# Design review: an antibody Fv against a bacterial family 2 glycosyltransferase

The starting design was an antibody Fv, with heavy (HC) and light (LC) chain variable domains, set against a bacterial glycosyltransferase family 2 protein. All structures and binding changes described here came from computer modelling, and none was measured.

Target sequence: MTEQHPLVSIVIPCYNHAQFVQETIQSVIDQDYENIELIIIDDGSKDNSVEVIQEMIPACEERFVRFEFRYRPNKGLCATLNEALEWCEGEYFSPIASDDILISHKTRKQVCL

Starting design: VH: EVQLVESGGGLVKPGGSLKLSCTASGFTFSKRQMSWVRQTPEKRLEWVAFISPSSSEIYYPDTVKGRFTISRDNAENTLYLQMSSLKSEDTAIYYCARGGYSPFQYWGLGTTLTVSS VL: DIQMTQSPSSLSASLGGRVTITCKASQDIEKYLAWYQHKPGKGPRLLIHYASLLGPGIPSRFSGSGSGRDYSFSISNLEPEDVATYYCLQLGSDPSFGAGTKLELK

A model of the two together, with the target as the first chain:
């Protein structure tokens, strides 16, 4: 069972990163910190970002205490982060670019700070 | 499981008012975007209103803007649609809908409004 | 305002057969298109989203395709439970639905 650790909200805004976003999502799945919720918002990608994110949904639903994927026409990064923040319930908020990769202990270290 | 139950429909004369309710269960209501969609007697589906989780974003089509007000009570897991200045063309089955992969992923069974003299 | 032209308005087809329904948007909707099944006395059911992606729990005999302004939806191996009205929905801007296609079995 999960220890009594604060909930961390991780947010992936995505725009035109079909080549990278699966690795980004996998790096969040691979965090050694367990109590994570994840929201991914595709902000109007023109490439195959939505399709490749869809492929990861089963793994995300298994790994995270709460998970959501949304897609819609482009509104910009600030609007996307504000939309995600409204969804988040965690004590900590951690946005990650859809072409970035977290090392496995990064979430645990952020909580301890 | 997601459940949405609409209520409050009935018969109203033109120019009248009515408030619909939708009670939600099986998900965290306060964190979900909600909408109203209606089906006319001609079997057309029409989006009617949208509300964000905190009520900070609210949208309507021009056909109902100024006459309909969407609202929510997150403590009671309830979505509302206050309708005023009702017209015969507002006669429809009204559904509440919760977003997911699509803004209208889960739907209730609907409640019927009839606007007739 | 994006207008959706859905064709045909009605269909009659045999069990085990295949049907195709189309929707054409008045402008490019960039695959922001969904397909719904609606039966009397029930709420609509999401079948396809993002033009081609299956909704949760939807069997693969339902399929969708298209891009730009032109979209298609197909049902293969028709079953009695498929008797319903089908709607496309565009989400490229303020939501709007096609007029619907009533499917009947012969």
């Amino acid at each position: 069972m999960t220890e009594q650790h604060p909930l961390v909200s991780i947010v992936i805004p995505c725009y035109n990163h079909a080549q990278f976003v699966q690795e980004t999502i996998q790096s969040v799945i691979d965090q050694d910190y367990e109590n994570i919720e994840l929201i991914i918002i595709d902000d109007g990608s023109k490439d195959n970002s939505v399709e490749v994110i869809q492929e990861m949904i089963p793994a995300c639903e298994e790994r995270f205490v709460r998970f959501e994927f949304r897609y819609r026409p482009n509104k910009g990064l600030c609007a996307t982060l504000n939309e995600a923040l409204e969804w988040c319930e965690g004590e900590y908020f951690s946005p990650i670019a859809s072409d970035d990769i977290l090392i496995s202990h990064k979430t645990r270290k952020q909580v301890c700070l | 499981e997601v459940q949405l139950v609409e209520s409050g429909g009935g018969l109203v004369k033109p120019g009248g008012s009515l408030k619909l309710s939708c009670t939600a269960s099986g998900f965290t209501f306060s964190k979900r975007q909600m909408s109203w969609v209606r089906q006319t007697p001609e079997k057309r589906l029409e989006w009617v209103a949208f509300i964000s989780p905190s009520s900070s974003e609210i949208y309507y089509p021009d056909t109902v803007k100024g006459r309909f007000t969407i609202s929510r009570d997150n403590a009671e897991n309830t979505l509302y649609l206050q309708m005023s200045s009702l017209k015969s063309e507002d006669t429809a089955i009204y559904y509440c809908a919760r977003g997911g992969y699509s803004p209208f992923q889960y739907w209730g069974l609907g409640t019927t409004l009839t606007v007739s003299s | 305002d994006i207008q959706m032209t859905q064709s045909p308005s009605s269909l009659s087809a045999s069990l085990g057969g295949r049907v195709t329904i189309t929707c054409k948007a008045s402008q490019d909707i960039e695959k922001y298109l969904a397909w719904y099944q609606h039966k009397p006395g029930k709420g609509p059911r999401l079948l396809i989203h993002y033009a081609s992606l299956l909704g949760p729990g939807i069997p693969s005999r339902f399929s969708g395709s298209g891009s730009g302004r032109d979209y298609s939806f197909s049902i293969s191996n028709l079953e009695p439970e498929d008797v319903a009205t089908y709607y496309c929905l565009q989400l490229g801007s303020d939501p709007s639905f096609g007029a619907g296609t009533k499917l009947e079995l012969k």

Numbering runs sequentially along each chain. Binder residues are marked HC or LC, and unmarked residues belong to the target.

The light chain met the target's strand residue Tyr71 with LC Tyr32, LC His49 and LC Tyr50, while LC Glu30 and LC Lys31 formed salt bridges with Lys46 and Glu51. On the heavy side, HC Tyr101 reached Tyr71, HC Arg32 paired with Glu68, and HC Glu57 paired with Lys75. HC Lys31, HC Pro53 and HC Ser54 lay along the stretch from Glu86 to Glu89.

## 1. LC Tyr50 to glutamine

Glutamine in place of LC Tyr50 made a far poorer predicted binder than the starting design. This CDR-L2 tyrosine had rested against Val50, Glu51 and Tyr71, with a backbone hydrogen bond to Tyr71. The mutant could not be placed reliably on the target, so its contacts were unknown. A flexible amide probably could not replace the broad ring spanning helix and strand.

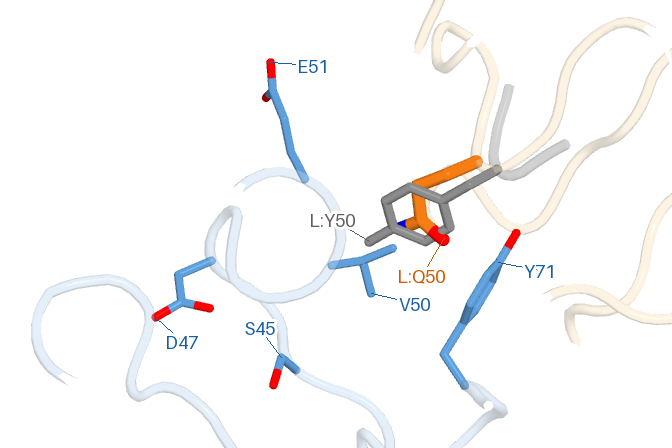
Glutamine (orange) in place of LC Tyr50 (gray), with target residues in blue, including Val50, Glu51 and Tyr71. Here and below, any dashes link polar atoms that lie close in one sampled model; only those that persist from model to model count as bonds in the text.

## 2. HC Ser102 to glutamine

With glutamine in place of HC Ser102, the mutant scored above the starting design and became the best design so far. The serine, in CDR-H3, had made no lasting contact. Glutamine lay against Arg70 and hydrogen-bonded to the backbone of Tyr71, so its extra reach likely explained the gain. Nearby, HC Pro103 settled onto Tyr71, while HC Tyr101 gave up Ile57 and its own bond to Tyr71 and moved onto Arg72.

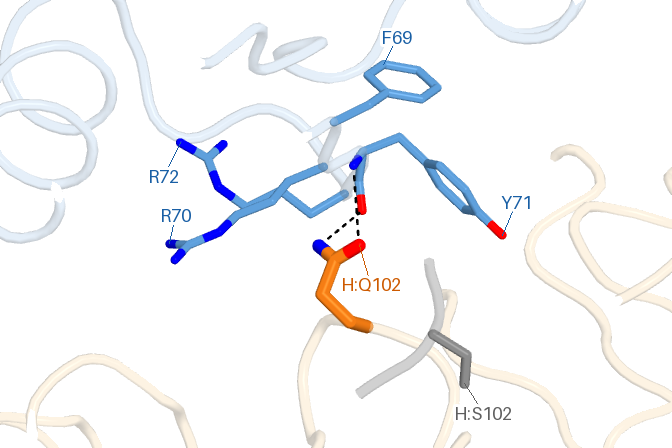
Glutamine in place of HC Ser102, beside Arg70, Tyr71 and Arg72.

## 3. LC Gly92 to tyrosine

Tyrosine in place of LC Gly92 scored level with the best design so far and was not kept. The glycine, in CDR-L3, had only grazed Pro73. The ring packed against that proline, but HC Tyr101 lost Arg72, and the two changes may have cancelled.

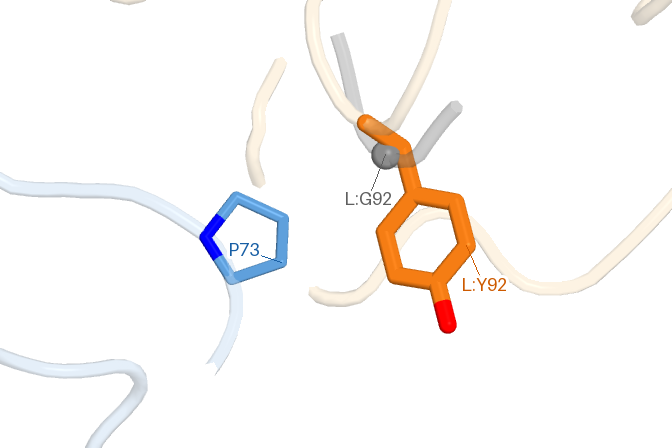
Tyrosine in place of LC Gly92, beside Pro73.

## 4. LC Gly92 to serine

Serine in place of LC Gly92 was expected neither to help nor to hurt, and glycine stayed. Serine brushed Pro73 as lightly as glycine had. With small and large side chains both tolerated, this position seemed to contribute little.

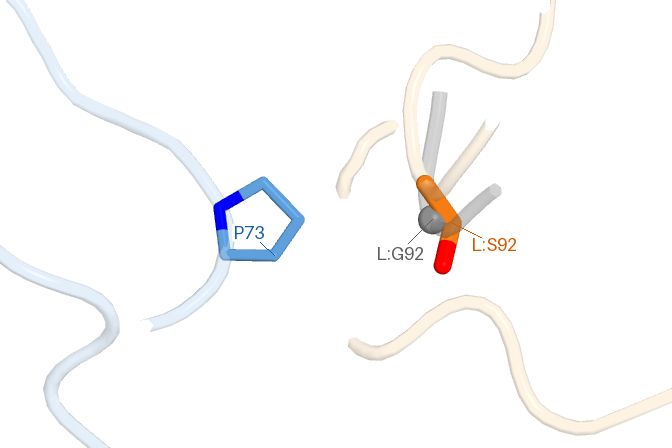
Serine in place of LC Gly92, beside Pro73.

## 5. LC Leu53 to aspartate

Aspartate in place of LC Leu53 was expected to hurt binding severely. The leucine, in CDR-L2, had leaned on Gln54 in a target helix, and the mutant yielded no trustworthy binding arrangement. Aspartate removed a nonpolar surface and may also have been repelled by nearby Glu51.

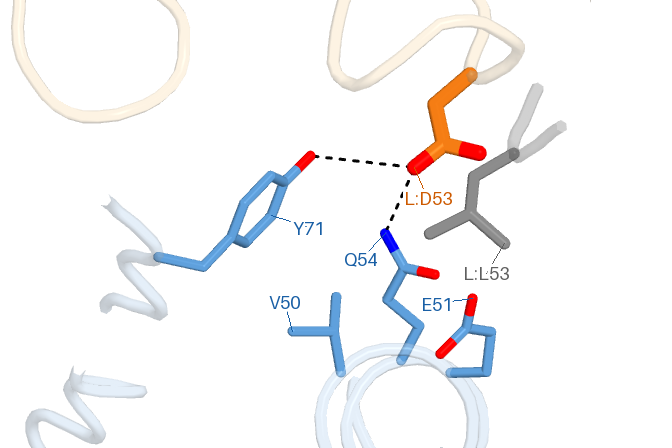
Aspartate in place of LC Leu53, with Val50, Glu51, Gln54 and Tyr71.

## 6. HC Pro53 to histidine

The mutant with histidine in place of HC Pro53 scored below the best design so far. Histidine kept the proline's packing on Glu86 and added a hydrogen bond to it, so the contacts did not explain the decline. Proline restricts the backbone and may have helped hold CDR-H2 in shape.

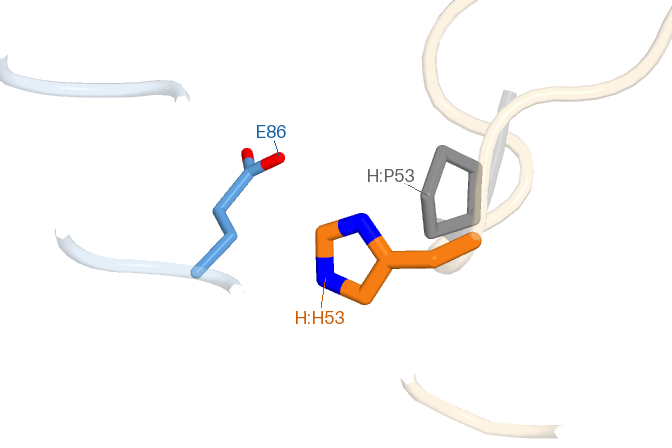
Histidine in place of HC Pro53, beside Glu86.

## 7. HC Pro103 to arginine

Arginine in place of HC Pro103 gave a poorer predicted binder. The proline had sat against Tyr71, which arginine scarcely reached. HC Gln102 picked up packing on Tyr71, while HC Tyr101 lost Arg72. A positive charge may have been unwelcome near a stretch that already carried Arg70 and Arg72.

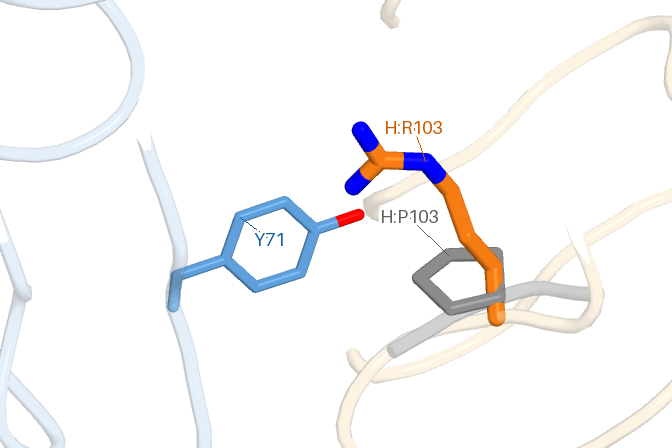
Arginine in place of HC Pro103, beside Tyr71.

## 8. LC Tyr32 to methionine

Methionine in place of LC Tyr32 was expected to hurt. This CDR-L1 tyrosine had covered Tyr71, Arg72 and Pro73 and hydrogen-bonded to the backbone of Arg72. Methionine kept the packing but lost the bond, suggesting that nonpolar contact alone was not enough.

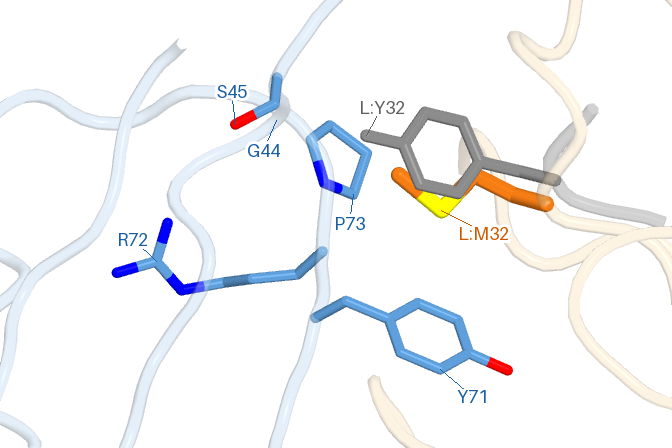
Methionine in place of LC Tyr32, with Tyr71, Arg72 and Pro73.

## 9. LC Tyr32 to leucine

Leucine in place of LC Tyr32 also scored below the best design so far. It packed on Tyr71 and Pro73 but lost both the packing and the hydrogen bond at Arg72. Both replacements lacked that bond, which pointed to tyrosine's hydroxyl, though the flat ring could have mattered too.

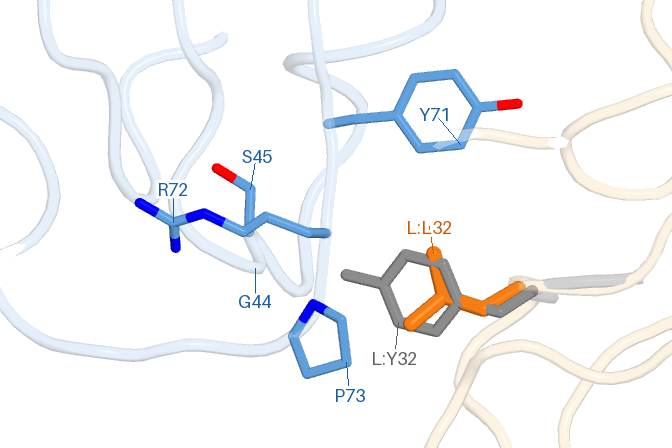
Leucine in place of LC Tyr32, with Tyr71, Arg72 and Pro73.

## 10. HC Thr28 to glutamate

Glutamate in place of HC Thr28 produced a better predicted binder, which became the best design so far. The threonine, in CDR-H1, had only skimmed Glu89. Glutamate formed a salt bridge with Arg66, although it also sat close to the like charge of Glu89. Meanwhile, HC Lys31 traded its hydrogen bond to the Cys88 backbone for a salt bridge with Glu89. The new charge pairs apparently outweighed the repulsion.

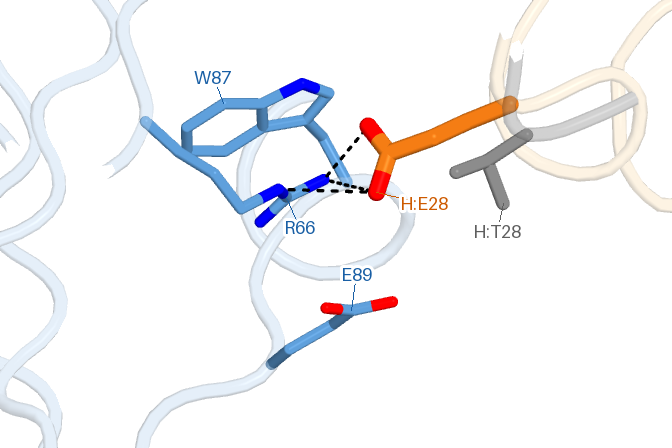
Glutamate in place of HC Thr28, with Arg66, Trp87 and Glu89.

## 11. HC Glu57 to glutamine

With glutamine in place of HC Glu57, the mutant was a poorer predicted binder. The CDR-H2 salt bridge with Lys75 disappeared, and no stable contact replaced it. Because glutamine is nearly the same size as glutamate, the negative charge was most likely what mattered.

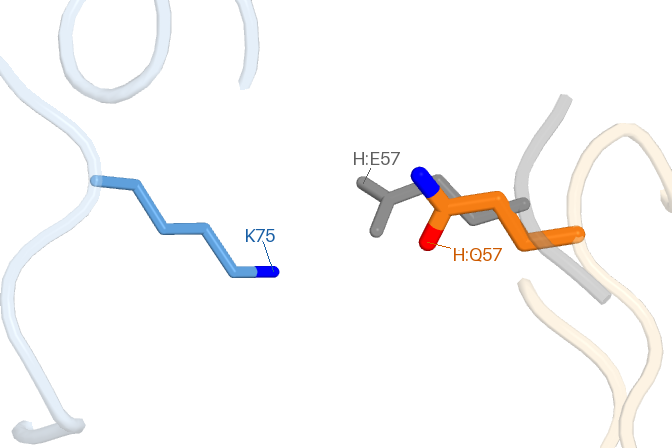
Glutamine in place of HC Glu57, beside Lys75.

## 12. LC Gly55 to alanine

Alanine in place of LC Gly55 scored about the same as the best design so far and was not carried forward. Neither residue made consistent contact with the target from this CDR-L2 position, so the added methyl group seemed to have nothing to act on.

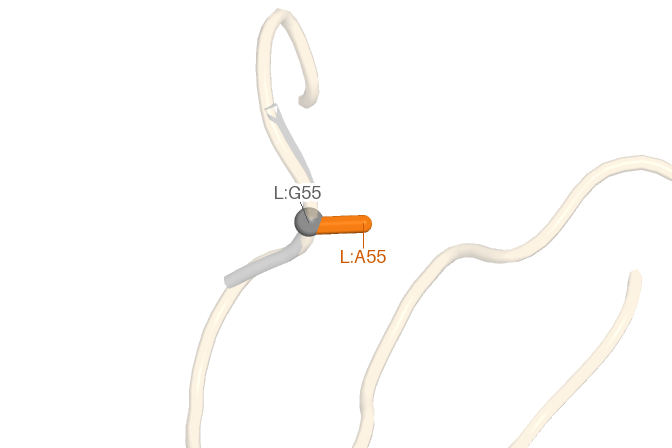
Alanine in place of LC Gly55, with no target residue near enough to be drawn.

## 13. HC Arg32 to glutamine

Glutamine in place of HC Arg32 was expected to help, and this mutant took over as the best design so far. The CDR-H1 arginine had formed a salt bridge with Glu68 but also lay near the positive Arg70. Glutamine held Glu68 through a hydrogen bond while carrying no charge. Relief from repulsion was plausibly worth more than the salt bridge.

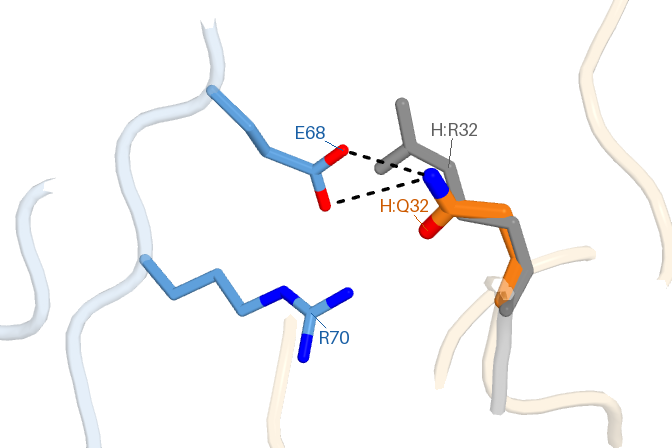
Glutamine in place of HC Arg32, with Glu68 and Arg70.

## 14. HC Pro103 to leucine

Leucine in place of HC Pro103 left predicted binding essentially unchanged, so proline remained. Leucine lost the contact with Tyr71. HC Tyr101 left Arg72 and Lys75, packed on Ile57 and Phe69, and made a backbone-to-backbone hydrogen bond with Tyr71. HC Lys31 also lost its salt bridge with Glu89. Gains and losses appeared to balance, suggesting that arginine's earlier penalty involved more than the loss of proline.

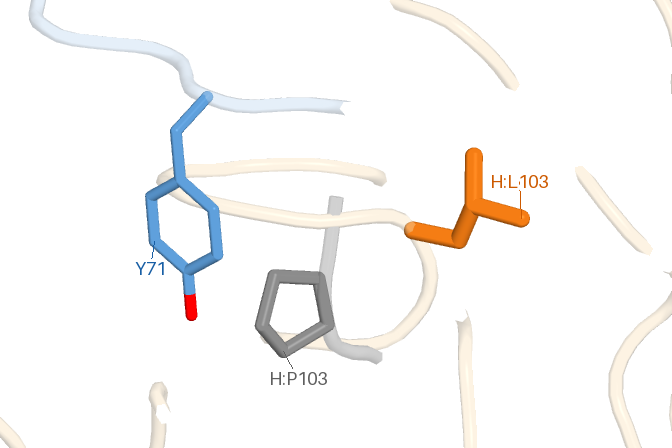
Leucine in place of HC Pro103, beside Tyr71.

## 15. HC Gln102 to serine

Serine in place of HC Gln102, restoring the original residue, scored below the best design so far. The packing on Arg70 and the bond to the Tyr71 backbone vanished, leaving only a faint touch on Tyr71. HC Tyr101 slipped from Arg72 and Lys75 back to Ile57, and HC Pro103 came off Tyr71. This reversal supported the idea that glutamine both gripped the strand and positioned its neighbours.

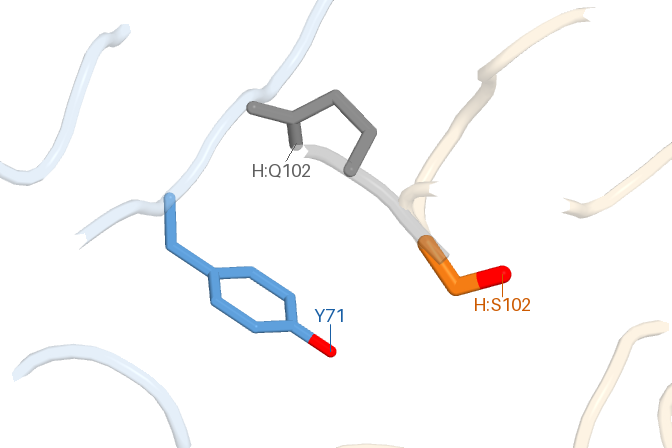
Serine in place of HC Gln102, beside Tyr71, with the previous binder overlaid on the new pose.

## 16. HC Tyr101 to arginine

Arginine in place of HC Tyr101 was expected to hurt. The tyrosine had lain against Arg72 and Lys75, whereas arginine lost both and made only marginal contact with Tyr71. An aromatic ring can pack along such long, positively charged side chains, while another positive charge was probably repelled.

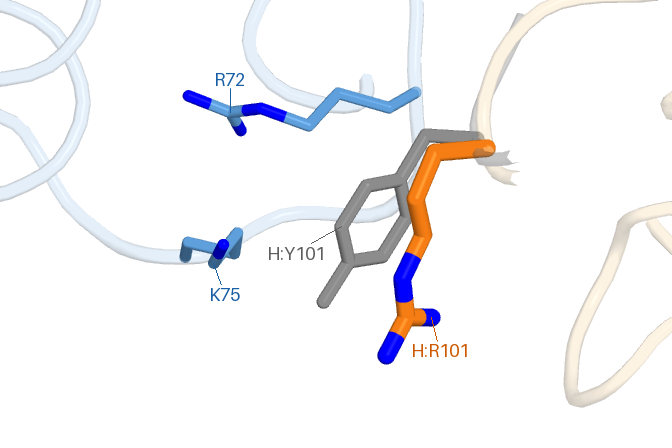
Arginine in place of HC Tyr101, with Arg72 and Lys75.

## 17. HC Tyr101 to phenylalanine

Phenylalanine in place of HC Tyr101 scored on a par with the best design so far, and tyrosine was retained. The packing on Arg72 and Lys75 survived, implying that the ring did the work and the hydroxyl was dispensable.

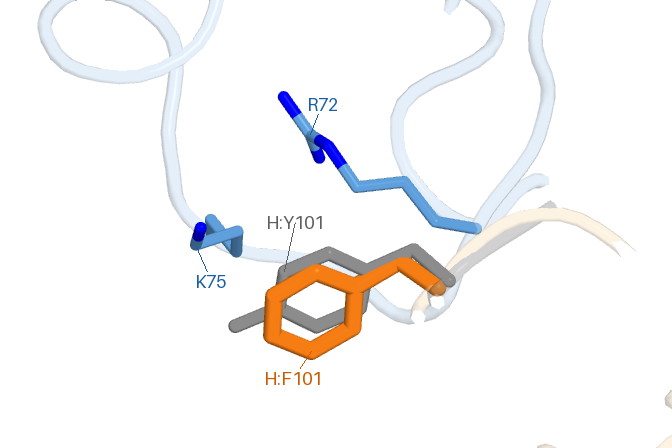
Phenylalanine in place of HC Tyr101, with Arg72 and Lys75.

## The final design and what the target wants

The best design overall came from mutant 13 and carried three mutations: glutamate in place of HC Thr28, glutamine in place of HC Arg32, and glutamine in place of HC Ser102. It was a far better predicted binder than the start, and its interface was modelled with confidence.

Final design: VH: EVQLVESGGGLVKPGGSLKLSCTASGFEFSKQQMSWVRQTPEKRLEWVAFISPSSSEIYYPDTVKGRFTISRDNAENTLYLQMSSLKSEDTAIYYCARGGYQPFQYWGLGTTLTVSS VL: DIQMTQSPSSLSASLGGRVTITCKASQDIEKYLAWYQHKPGKGPRLLIHYASLLGPGIPSRFSGSGSGRDYSFSISNLEPEDVATYYCLQLGSDPSFGAGTKLELK

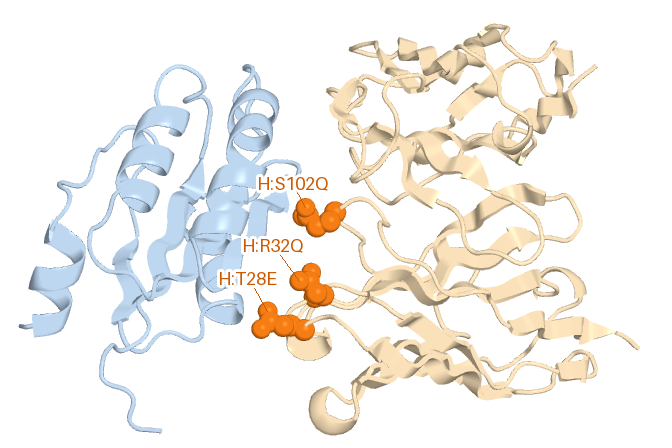
The whole final complex, with the target in pale blue, the binder in pale orange and the side chains that differ from the start as orange spheres.

The predictions favored a close grip on the target from Arg70 to Pro73. That meant tyrosine at LC 32 and glutamine at HC 102 to hydrogen-bond with the target backbone, and an aromatic ring at HC 101 against Arg72 and Lys75. On the adjoining helix, they favored keeping LC Tyr50 and LC Leu53, where the polar replacements tried were the costliest mutations.

Around this core, the predictions favored glutamate at HC 28 and HC 57, facing Arg66 and Lys75, and neutral glutamine at HC 32, near both Glu68 and Arg70. Proline was preferred to histidine at HC 53, while the changes at LC 55 and LC 92 offered nothing. The clearest thing to avoid was positive charge near the target's basic residues: arginine was the poorer predicted choice at HC 32, HC 101 and HC 103, even where it formed a salt bridge.